The starting design is a nanobody of 124 residues, modelled against a bacterial DUF4242 domain-containing protein, where it lies across a helical surface and a neighbouring strand.

Target sequence: MAQDGLQTFVIERPIPGVGSFPLARKEGISRASNAAIAQMEGKVEWVHSYLTEVGTVCIYRATDEGQIADHAQLAGAPLGPITAVDRVLPD

Starting nanobody: QVQLVESGGGLVQAGDSLRLACAASGITSSIYAMGWFRQAPGKEREYIARIRRSDGSTYYADSVKGRYTISRDNAKNTAYLQMNSLKPEDTANYYCAATTLRRVGGTYYASQYWGQGTQVTVSS

Backbone model:
């Protein structure tokens, strides 16, 4: 949990075959997401995404889970489960 | 499950105002936010306004900021879009949208719902 008031969330998005999309198509997804984030006044921050053959697993930071849902609607992105991160396993 | 019914569209002249309404029914207690999109012929759909149920916070696209106001009657699960100083470029089909959130343990599940749209035409 960061001291900036943002929580970390794990988001699953069902996008079949996204791991094998051409680079230009992957970049288009990123652009749509980033455009949406720019309109959200710092309430949502992208950390990174893992792309698989069934979809993405995205790590975001946001003021609450509703901002994750708002981001998806604004970006036109599919949205699966949103899981709040309570703790990080210590090293 | 949520159903959305829009009303209030029509033909107006530039400079006029219109008020759209969107009534939600079904399992409305799970609604997190309600909002509006619009789509003009040949253009991509634009998310123009949103209001959050919990605190009433709002979002507006730059294209409508200052001219449109979204509001909500939580008791009626109805969102309103007041559109002032309308311009011909505001001509579009306006769609109501709702986002629900359901929590199971530490995980949230969201669903998105859409109305059928109501046409707004602004003549010069």
């Amino acid at each position: 949990m960061a001291q900036d008031g943002l929580q970390t969330f794990v988001i699953e998005r069902p996008i079949p075959g996204v791991g094998s999309f051409p680079l230009a198509r992957k970049e288009g997804i990123s652009r749509a997401s980033n455009a949406a984030i720019a309109q959200m006044e710092g309430k949502v921050e992208w950390v990174h995404s893992y792309l698989t053959e069934v979809g993405t697993v995205c790590i975001y930071r946001a003021t609450d889970e509703g901002q994750i849902a708002d981001h998806a609607q604004l970006a036109g992105a599919p949205l699966g489960p949103i899981t709040a991160v309570d703790r990080v396993l210590p090293d | 499950q949520v159903q959305l019914v829009e009303s209030g569209g029509g033909l107006v002249q530039a400079g006029d105002s219109l008020r759209l309404a969107c009534a939600a029914s079904g399992i409305t207690s799970s609604i997190y936010a309600m909002g509006w999109f619009r789509q003009a012929p040949g253009k991509e759909r634009e998310y123009i306004a949103r209001i959050r149920r919990s605190d009433g916070s709002t979002y507006y696209a730059d294209s409508v900021k200052g001219r449109y106001t979204i509001s909500r009657d939580n008791a009626k699960n109805t969102a309103y879009l007041q559109m002032n100083s309308l311009k011909p470029e505001d001509t579009a089909n306006y769609y109501c949208a709702a986002t629900t959130l359901r929590r199971v343990g530490g995980t949230y599940y969201a669903s998105q719902y859409w109305g059928q749209g109501t046409q707004v035409t602004v003549s010069s």

Numbering is sequential along each chain, with no antibody scheme. On the helical side, the binder's Y32 touches target G66, its R50 and R52 form salt bridges with target D70 and D64, and its F37, Y47 and Y59 together cover target Q73, L74 and Q39. The CDR3 loop follows the target's strand, making backbone hydrogen bonds to I82 and A84. All structures and outcomes here are computed predictions, untested by experiment.

## Mutant 1: Y32H

What is the call on Y32H: keep, cut or indifferent? Keep; predicted binding improves greatly. In CDR1, tyrosine only rests against target G66. Histidine keeps that contact, packs against target D70, and hydrogen bonds to both D70 and the G66 backbone. Binder R52 also reaches those residues, and binder L101 meets target A69, suggesting that the smaller ring lets its neighbours settle closer. This mutant becomes the running best.

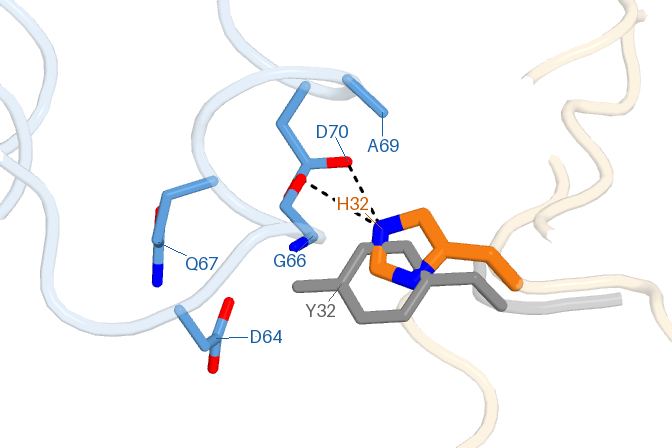
Y32H, with the old side chain in gray, the new one in orange, and target residues including G66 and D70 in blue. Each close-up shows one of several predicted models, with close polar atoms joined by dashes; the text follows the consensus of the predictions, so the two can differ.

## Mutant 2: Y59F

If we make Y59F, do we lose affinity? No, predicted affinity is about the same. Without its hydroxyl, this CDR2 residue gives up a hydrogen bond to target Q39, but the ring still lies against target Q39 and L74. That bond seems dispensable. The running best retains tyrosine.

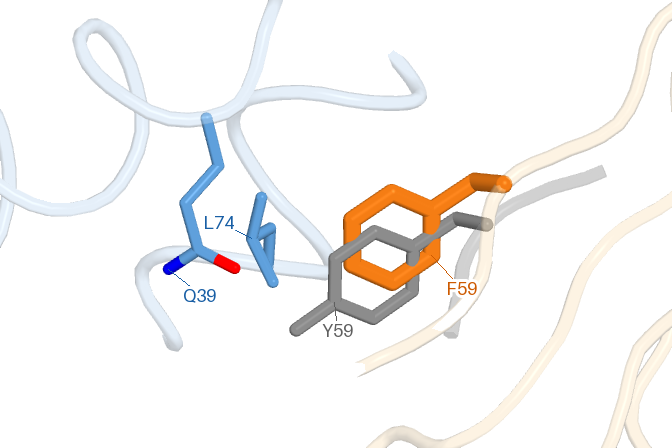
Y59F beside target Q39 and L74.

## Mutant 3: A110P

Is A110P a replacement we would regret ordering? No, it improves predicted binding. Alanine in this CDR3 position touches target L79, and proline extends the contact to target G80. Elsewhere, binder T99 gains a hydrogen bond to target Q73, while binder R50 stops packing against target D70. Proline restricts the backbone and may hold the loop in a suitable shape. It joins H32 in the running best.

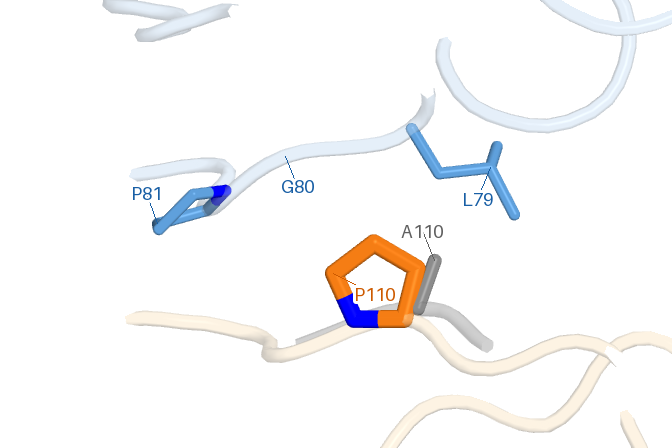
A110P with target L79, G80 and P81.

## Mutant 4: Q112S

Does Q112S damage binding to the target? It does; modelled binding suffers. The CDR3 glutamine hydrogen bonds to target Q73, whereas serine makes no lasting contact, and binder T99 loses its bond to Q73 too. Serine is probably too short to span the gap, and Q112 stays.

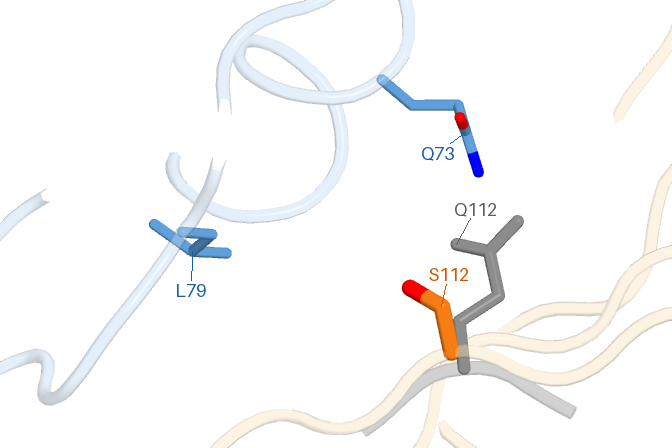
Q112S near target Q73 and L79.

## Mutant 5: G106R

Keep, cut or indifferent on G106R? Indifferent; predicted binding is essentially flat. Arginine preserves this CDR3 position's backbone hydrogen bond to target A84 and adds a salt bridge to target D86. Charge pairs must compete with water, which may explain the lack of benefit. The running best is unchanged.

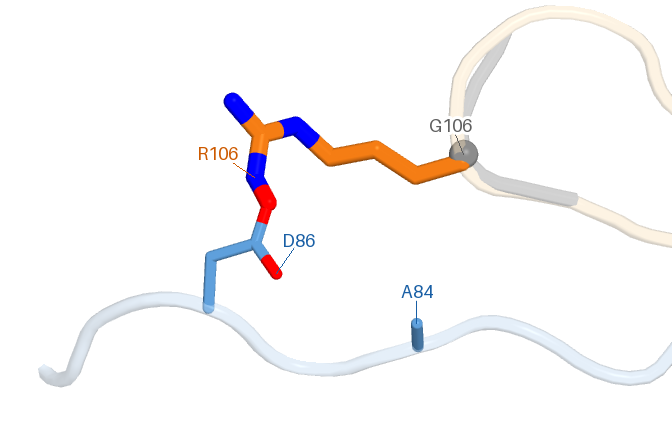
G106R with target A84 and D86.

## Mutant 6: P110V

Does making P110V cost us affinity? Yes, predicted affinity falls steeply. Valine still touches target L79 but trades target G80 for I82. Binder T99 loses its bond to target Q73, and binder L101 leaves target E65. A branched side chain without proline's ring may shift CDR3 despite being hydrophobic. Proline stays.

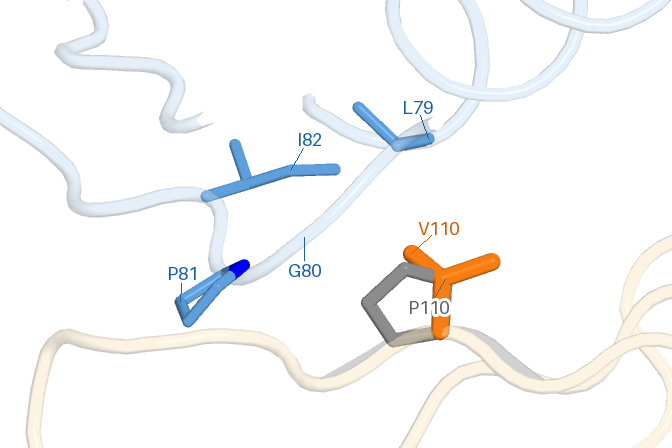
P110V alongside target L79, G80 and I82.

## Mutant 7: H32Y

Would we regret ordering the reversion H32Y? Probably; predicted binding gets much worse. Tyrosine now makes the same kinds of contact as histidine, packing against target G66 and D70 and hydrogen bonding to both. The contacts therefore do not explain the loss, although it agrees with the first mutant. The running best keeps H32.

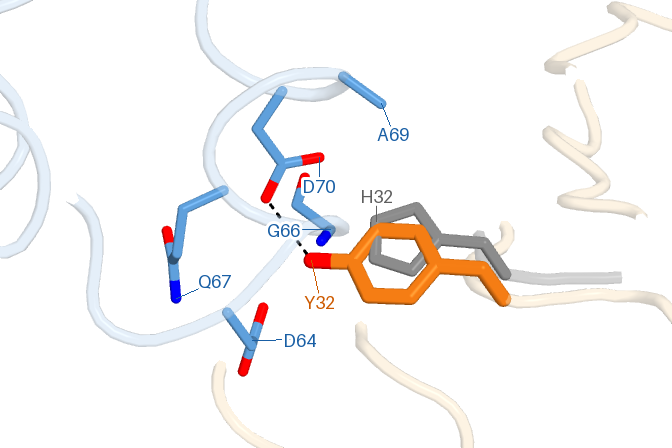
H32Y among target D64, G66 and D70.

## Mutant 8: Y109N

Does Y109N harm binding? It doesn't; computed binding is roughly stable. The CDR3 tyrosine lies against target P81, which asparagine only grazes, and the bond from binder T99 to target Q73 disappears. Neither the ring's packing nor that bond appears essential. The replacement is not carried forward.

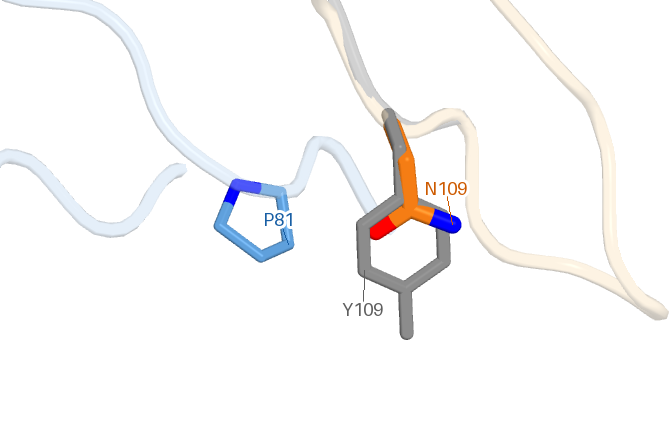
Y109N next to target P81.

## Mutant 9: P110L

How should we call P110L: keep, cut or indifferent? Cut; predicted binding worsens sharply. Leucine holds on to target L79 and reaches A69 but gives up G80, and binder T99 again loses target Q73. Alanine, valine and leucine all lack both the G80 contact and proline's backbone constraint, so either feature could underlie the preference. P110 remains.

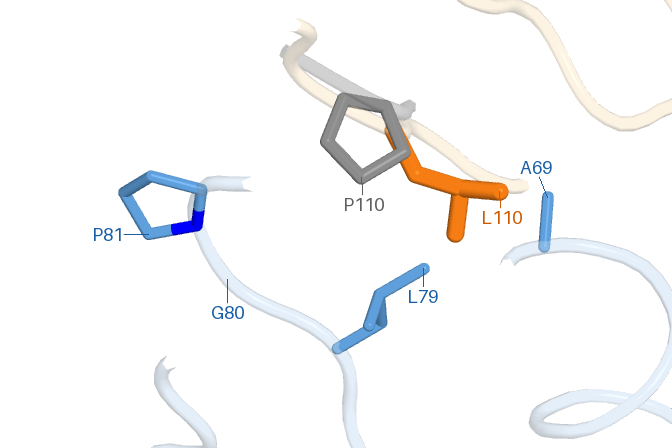
P110L with target A69, L79 and G80.

## Mutant 10: Y59P

If we make Y59P, is affinity lost? Yes, modelled affinity drops a long way. In the running best, tyrosine leans on target L74, while proline finds no stable contact. Binder Y47 and T99 both lose contact with target Q73, although binder R50 regains its packing against target D70. Proline removes the aromatic ring and may also distort the local backbone. Y59 stays.

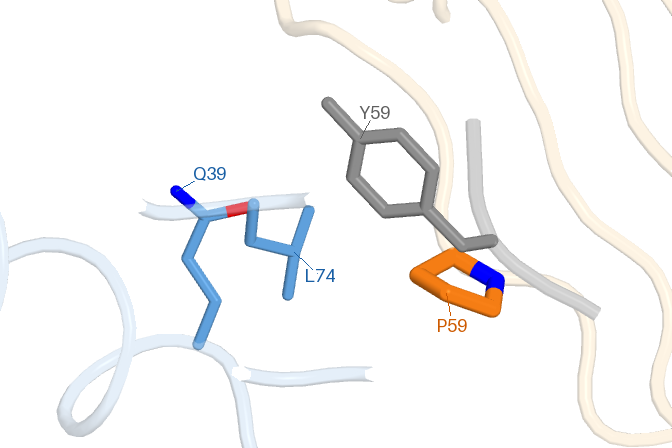
Y59P near target Q39 and L74.

## Mutant 11: Y108R

Is Y108R an order we would regret? Probably; binding is predicted to get worse. Arginine keeps this CDR3 residue's backbone bond to target I82 and its packing against target E65, even adding a salt bridge to the latter. However, binder L101 loses contact with E65. The aromatic ring may support the loop's packing in a way that charge cannot, and the running best keeps it.

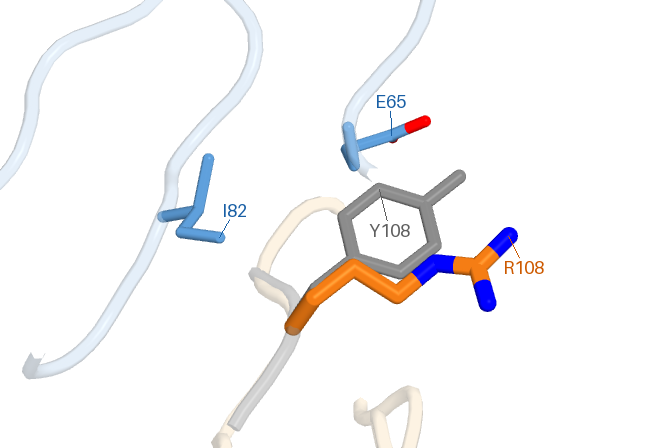
Y108R with target E65 and I82.

## Mutant 12: Y59H

Is binding damaged by Y59H? It is; predicted binding suffers. Histidine keeps tyrosine's contact with target L74 and adds packing and a hydrogen bond at target Q39. Binder F37 and R50 gain packing against target Q73 and D70 respectively, but binder Y47, T99 and Q112 all lose their contacts with Q73. Those losses may outweigh the gains. The running best is unchanged.

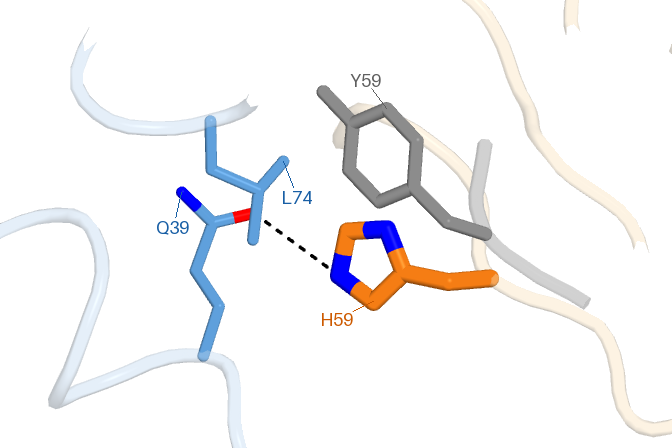
Y59H beside target Q39 and L74.

## Mutant 13: L101Y

Is L101Y a keep, a cut or indifferent? Cut; computed binding is far worse. Leucine in CDR3 packs against target E65. Tyrosine instead hydrogen bonds to that residue's backbone and touches target A69 and I82, while binder T107 comes away from target P81. The larger ring may crowd the space between helix and strand. L101 stays.

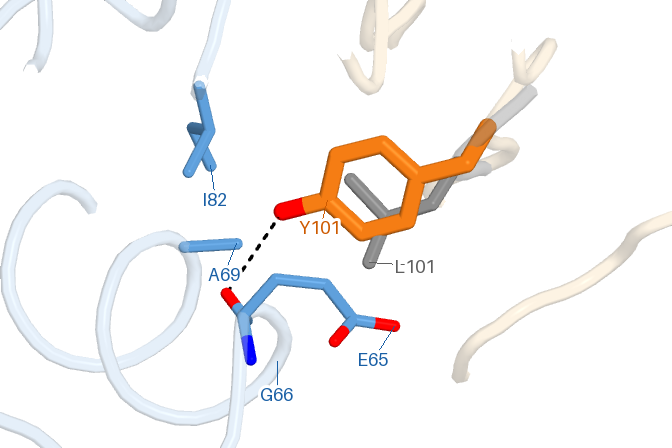
L101Y among target E65, A69 and I82.

## Mutant 14: R52W

Do we lose affinity with R52W? Yes, expected affinity falls heavily. The CDR2 arginine forms salt bridges with target D64 and D70, whereas tryptophan merely brushes D70. Hydrogen bonds from binder H32 to the target G66 backbone and from binder Q112 to target Q73 also vanish. A bulky neutral ring seems poorly matched to this acidic patch, and R52 remains.

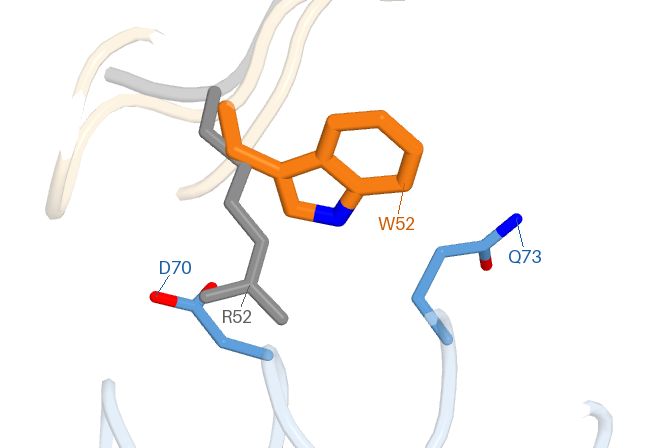
R52W with target D70 and Q73, the old binder laid onto the new pose.

## Mutant 15: G106F

Would ordering G106F bring regret? No, it improves modelled binding. Phenylalanine makes the same backbone bond to target A84 as glycine, with no new contact of its own. At target Q73, binder F37 gains packing and binder T99 loses its hydrogen bond. These contacts do not clearly explain the gain, and simply removing glycine seems insufficient, since arginine brings no benefit. F106 enters the running best.

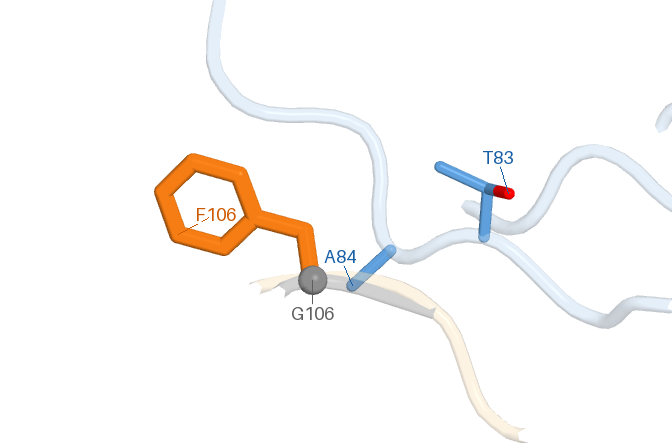
G106F beside target T83 and A84.

## Mutant 16: H32Y

With F106 in place, does H32Y damage binding? It does; predicted binding suffers badly. Tyrosine retains histidine's hydrogen bonds to target G66 and D70 and adds packing against D70, while binder R52 loses contact with G66. The larger ring may fit less comfortably, though the contacts say little about why the penalty is so large. H32 stays.

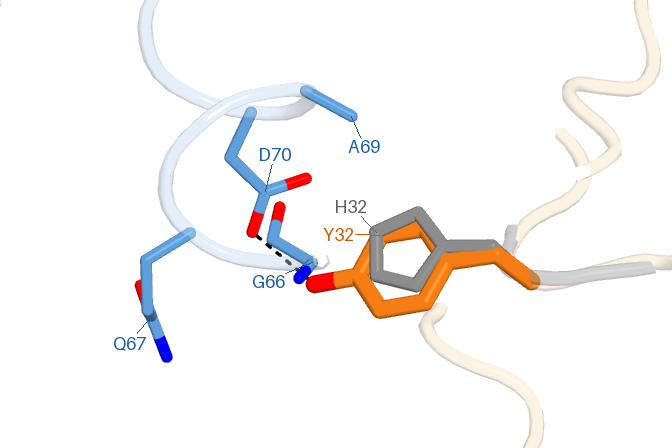
H32Y with target G66, Q67, A69 and D70.

## What this target wants

The best design overall carries Y32H, A110P and G106F. It is predicted to bind far better than the starting design, with a confidently modelled interface.

Final nanobody: QVQLVESGGGLVQAGDSLRLACAASGITSSIHAMGWFRQAPGKEREYIARIRRSDGSTYYADSVKGRYTISRDNAKNTAYLQMNSLKPEDTANYYCAATTLRRVGFTYYPSQYWGQGTQVTVSS

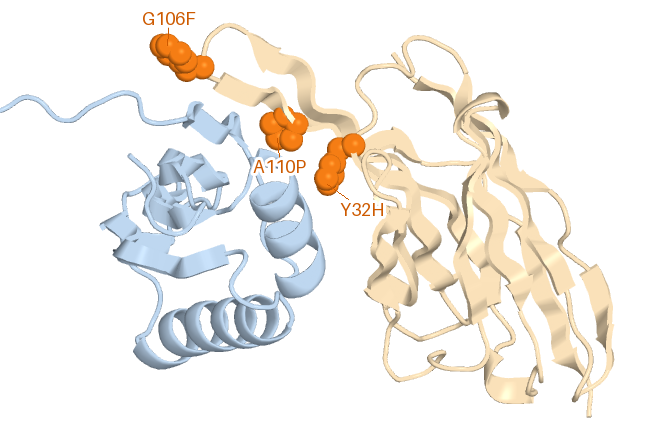
The whole final complex, with the target pale blue, the binder pale orange, and the side chains from Y32H, A110P and G106F as orange spheres.

At the target's acidic patch around D64, G66 and D70, the predictions favor histidine at binder position 32 and positively charged arginine at 52, with the unvaried R50 also supplying a salt bridge. Near target Q73 and L74, they favor a polar side chain with glutamine's reach at binder 112 and a six-membered aromatic ring, tyrosine or phenylalanine, at 59.

Along the target's strand, they favor a CDR3 that pairs its backbone with target I82 and A84. That loop does best with proline at 110, leucine at 101, tyrosine at 108 and phenylalanine at 106, while 109 tolerates the smaller asparagine.

In the binder, the predictions argue against tyrosine at 32 or 101, tryptophan at 52, proline or histidine at 59, arginine at 108, valine or leucine at 110, and serine at 112. They also caution against judging a replacement by one new bond, since added salt bridges at 106 and 108 and added hydrogen bonds at 59 and 101 bring no predicted gain.